Mutating a minibinder against 3-isopropylmalate dehydratase

The target is the small subunit of bacterial 3-isopropylmalate dehydratase.

Target sequence: MAQIEQITGTGIPVVGNDIDTDRIIPARFLKCVTFDGLGEQVFADDRAALNGDHPFDQPQYKSASILVVNRNFGCGSSREHAPQAIARWGIKAVLGESYAEIFFGNCVAIGIPCLTATAEVVNRAQAFLEANPTAEISLDLGAQTVTFGGETLAVTMPEGVRQAFLAGTWDACGQLVANAEAIRATAAQLPYVTW

Starting binder: SYFEELFAISVALLLYMIELILNAKDEEEYQEINFIFQPEIQELLSFVKQVQNGEIVTPEQKKKKEEEVAKAIISLIKKLIKYLQ

The structures here are predicted and the binding changes are a computational model's assessment of them, so neither is measured.

What happens when the binder's Q38, which rests against target A172, and P39, which has no steady contact, undergo the mutations Q38N and P39K? The modelled interface improves, and this design becomes the template, the best so far, on which later trials build. In helix 2, N38 now sits against target A109, while K39 finds no steady partner. The shorter amide may fit better, or losing proline may steady the helix, but this trial cannot separate the two.

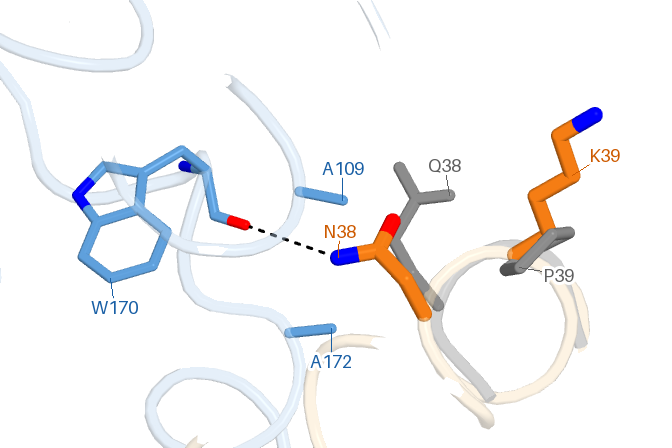
Q38N and P39K near target A109, W170 and A172, with old side chains gray, new ones orange and target residues blue. Each close-up shows one of several predicted models, with close polar atoms joined by dashes; a bond that most other predictions lack is treated as absent in the text.

How does N34Q fare in helix 2, lengthening a binder amide that hydrogen-bonds to target D171 and the backbone of A172 and C173? It is predicted to improve binding and joins the template. Q34 keeps the D171 bond and trades the backbone bonds for packing against target W170. Binder N38 and F35 gain hydrogen bonds to target A109 and Q84 respectively, while binder E28 loses its salt bridge to target R88. The extra reach may let this stretch of helix settle more favorably.

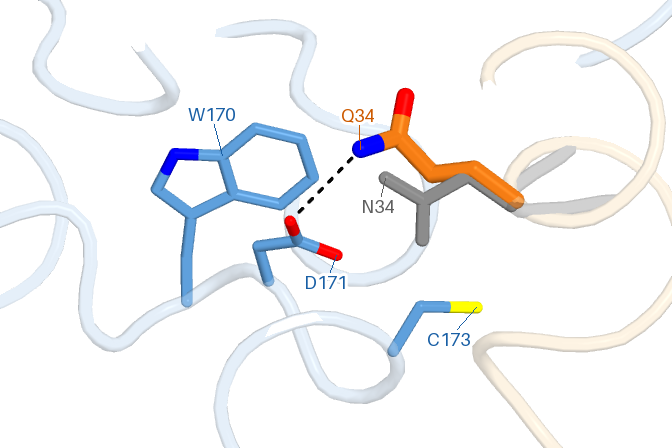
N34Q with target W170, D171 and C173, the old binder laid onto the new pose.

What does I18F do in helix 1, where the binder's isoleucine lies against target L176, A180 and I183? The modelled interaction gets weaker, so I18 stays. The ring reaches target V177 and R184 but leaves I183, and binder I21 and L22 lose touch with V177. Its bulk probably disturbs the neighbors' packing.

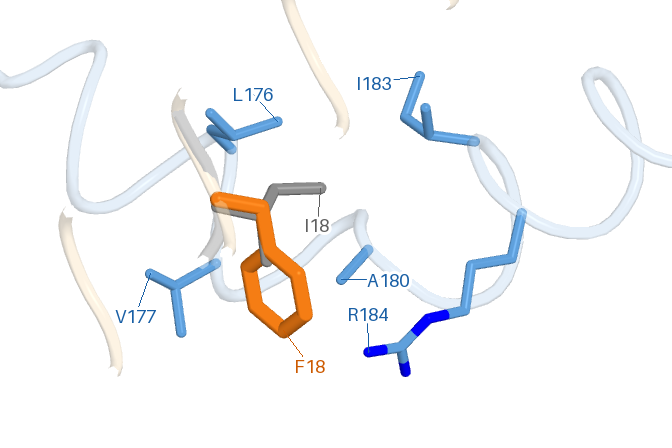
I18F among target L176, V177, A180, I183 and R184.

And I41W in helix 2, where the binder's isoleucine touches target A172 and L176? The modelled interface deteriorates sharply, and the mutation is dropped. W41 keeps both partners and adds target C173, but binder Q34 loses target W170, and the hydrogen bonds to target Q84 and A109 disappear. The large indole seems to push the helix out of position.

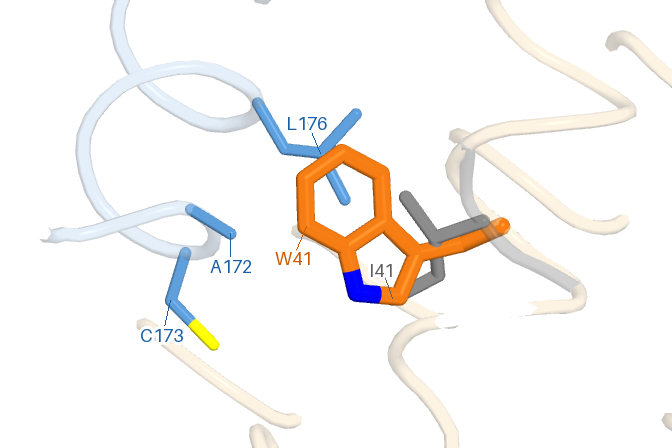
I41W with target A172, C173 and L176, the old binder laid onto the new pose.

Binder Q52 in helix 2 hydrogen-bonds to target T186, so what comes of Q52Y? It is predicted to be harmless but no help, and the template stands. Tyrosine makes no steady contact with the target, which suggests that the original bond contributes little.

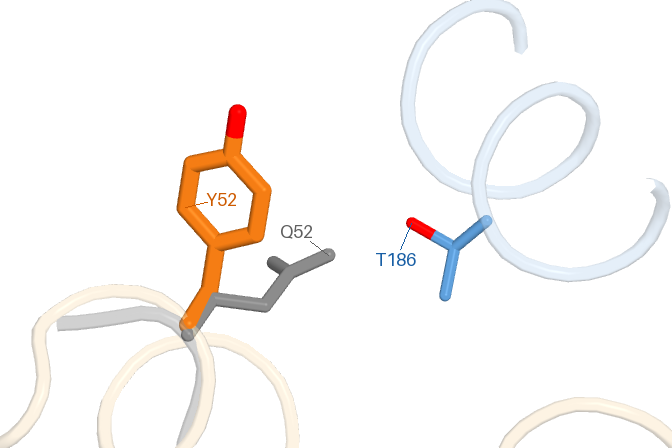
Q52Y beside target T186.

What if the same glutamine, with its bond to target T186, is shortened by Q52T? Predicted binding hardly changes, and Q52 remains. Threonine only grazes T186. With both a large and a small replacement tolerated, this position looks peripheral.

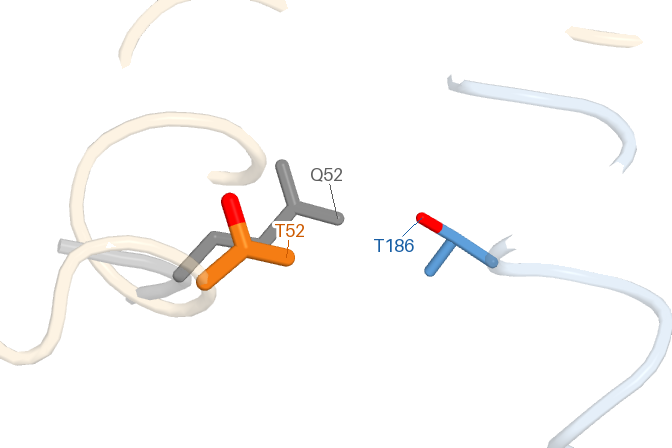
Q52T beside target T186.

In the template, binder N38 touches target A172 and hydrogen-bonds to D171 and the backbone of A109 and C173, while binder K79 in helix 3 forms a salt bridge with target E80. What follows from N38F together with K79M? The pair is expected to hurt and is not kept. F38 merely leans on target A109, and M79 has no steady partner. Losing polar contacts is the likely cost, though either mutation could be responsible.

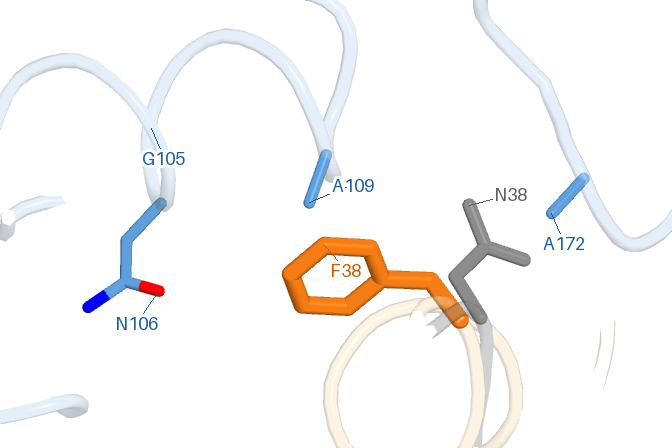
N38F with target G105, N106, A109 and A172, the old binder laid onto the new pose.

How about E5F and L22E in helix 1, where binder E5 brushes target Y192 and binder L22 rests on target V177? The modelled interaction is about as strong as before, and neither is adopted. F5 makes no steady contact, and E22 forms a salt bridge with target R184. That bridge may offset the lost packing, but the individual effects are unknown.

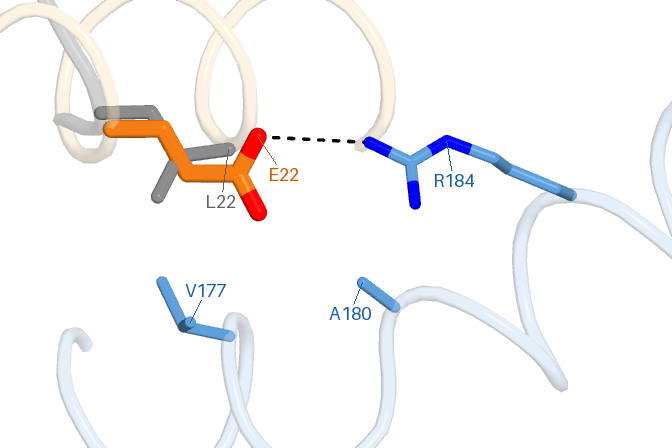
L22E with target V177, A180 and R184.

What does N38M do alone, replacing the binder amide that bonds to target A109, D171 and C173? It is predicted to impair binding severely, so N38 stays. Methionine lies against target A109 and W170 but makes none of those hydrogen bonds, and binder K79 loses its salt bridge to target E80. Nonpolar packing appears to be a poor substitute here.

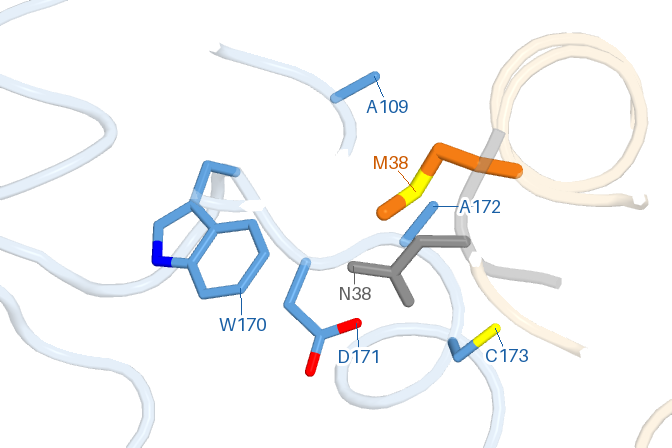
N38M among target A109, W170, D171, A172 and C173.

In helix 2, binder Y30 lies against target C173 and hydrogen-bonds to D171 and the backbone of G174, while binder K49 just reaches target N179. What comes of Y30I with K49R? The modelled interface deteriorates greatly, and both mutations are discarded. R49 gains a hydrogen bond to N179, but I30 has no lasting contact with the target. Losing the reach and hydroxyl of tyrosine is the likelier cause, although the trial does not isolate it.

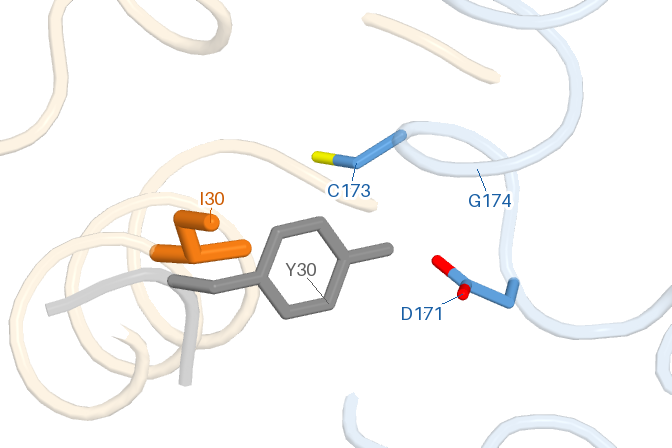
Y30I with target D171, C173 and G174.

How does N38L fare, putting a side chain of similar size in place of the binder asparagine that bonds to target A109, D171 and C173? The modelled interaction gets much weaker, and the template is unchanged. L38 touches only target A109, and binder E32 loses a salt bridge to target R88. Taken with methionine and phenylalanine, this suggests that the site needs a side chain able to satisfy its polar groups, and that similar size is not enough.

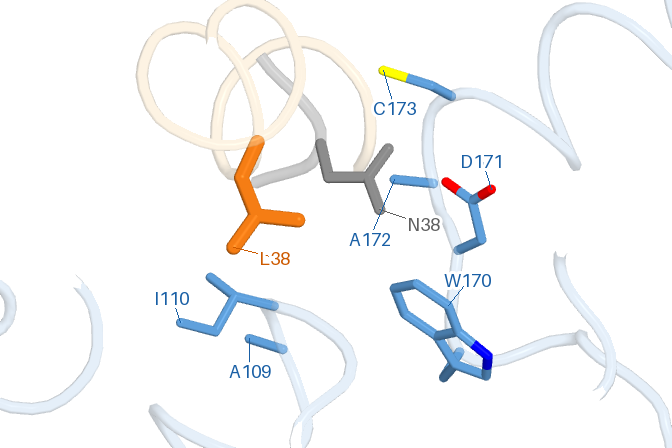
N38L among target A109, I110, W170, D171, A172 and C173.

What about K49L, at the binder lysine that skims target N179? It is expected neither to help nor to hurt, so K49 remains. Leucine makes the same glancing contact, which suggests that this position sits at the rim of the interface and that its charge matters little.

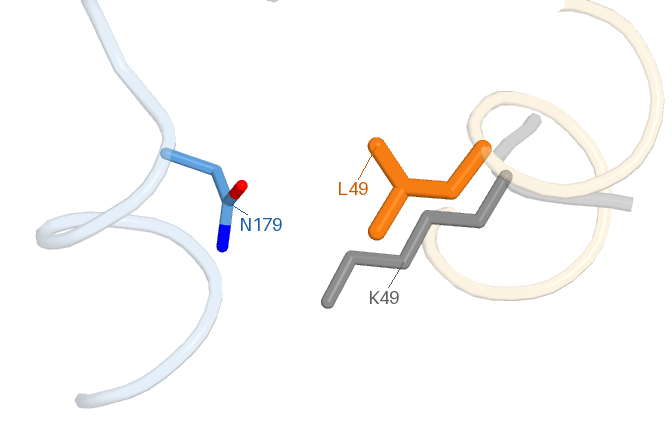
K49L beside target N179.

Binder K82 in helix 3 rests against target V33, so what does reversing its charge with K82E do? The mutation is predicted to be helpful and enters the template. E82 lies along target C32, V33 and T34, hydrogen-bonding to T34 and the backbone of V33. A carboxylate can accept bonds from both a hydroxyl and a backbone NH, which probably suits this loop better than lysine's amine does.

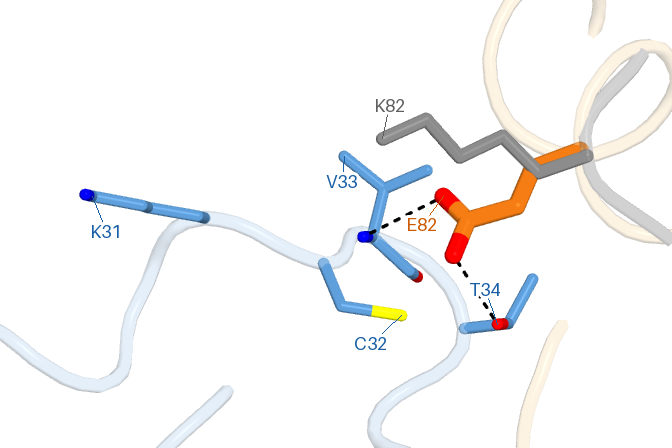
K82E with target K31, C32, V33 and T34.

What follows from Q34H, where the binder's glutamine leans on target W170 and hydrogen-bonds to D171? It is predicted to be very harmful, and Q34 is retained. H34 keeps both partners and adds target I110 and C173. However, binder Y30 loses its hold on target C173 and G174, and binder N38 loses its bond to D171. The rigid ring seems to gain its contacts at the expense of the polar network on either side.

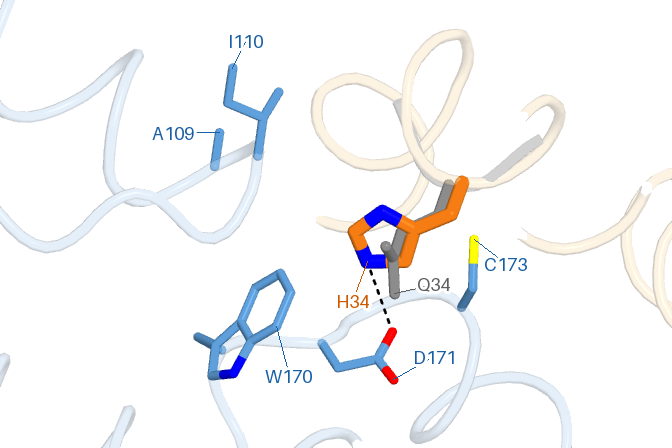
Q34H among target A109, I110, W170, D171 and C173.

And V11T with Y83F, where binder V11 in helix 1 sits against target A187 and L190, and binder Y83 in helix 3 brushes target T34? The modelled interface is about as good as before, and neither mutation is carried forward. T11 keeps both partners and adds target T186, while F83 still only grazes T34. Threonine's resemblance to valine in shape probably preserves the packing, and the tyrosine hydroxyl appears to have had little to do.

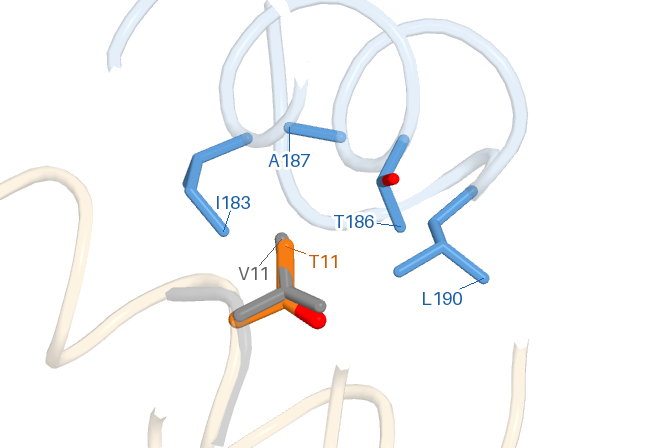
V11T with target I183, T186, A187 and L190.

Which design comes out best overall? It is the template carrying N34Q, Q38N, P39K and K82E. It is predicted to bind far better than the starting binder, and its interface is modelled with confidence.

Final binder: SYFEELFAISVALLLYMIELILNAKDEEEYQEIQFIFNKEIQELLSFVKQVQNGEIVTPEQKKKKEEEVAKAIISLIKKLIEYLQ

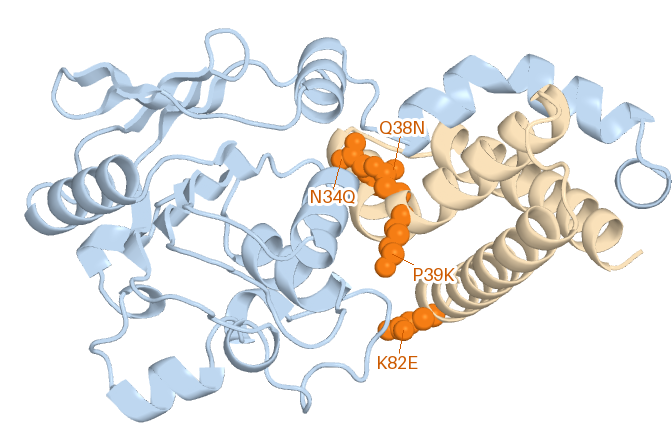
The whole final complex, with the target pale blue, the binder pale orange and the side chains that differ from the start as orange spheres.

What, then, does this target want from a binder? The predictions favor a polar cluster on helix 2 around target D171, with tyrosine at binder position 30, glutamine at 34 and asparagine at 38. All three hydrogen-bond to that aspartate, and Y30 and N38 also bond to nearby target backbone. Next to this cluster they favor a nonpolar face, formed by binder F7, V11, L14, L15, I18, I21, I41 and L45, that covers the target from A172 to L190. On helix 3, glutamate is preferred to lysine at position 82, where it can bond to the target loop at V33 and T34.

What is best avoided? The predictions disfavor nonpolar side chains at binder position 38, histidine at 34, bulky aromatic rings in place of I18 or I41, and probably the loss of Y30. Positions 49 and 52 are more forgiving, as are 5, 11, 22 and 83 in the pairs tried. At the center of the interface, the predictions favor side chains that fit alongside their neighbors over ones that simply touch more of the target.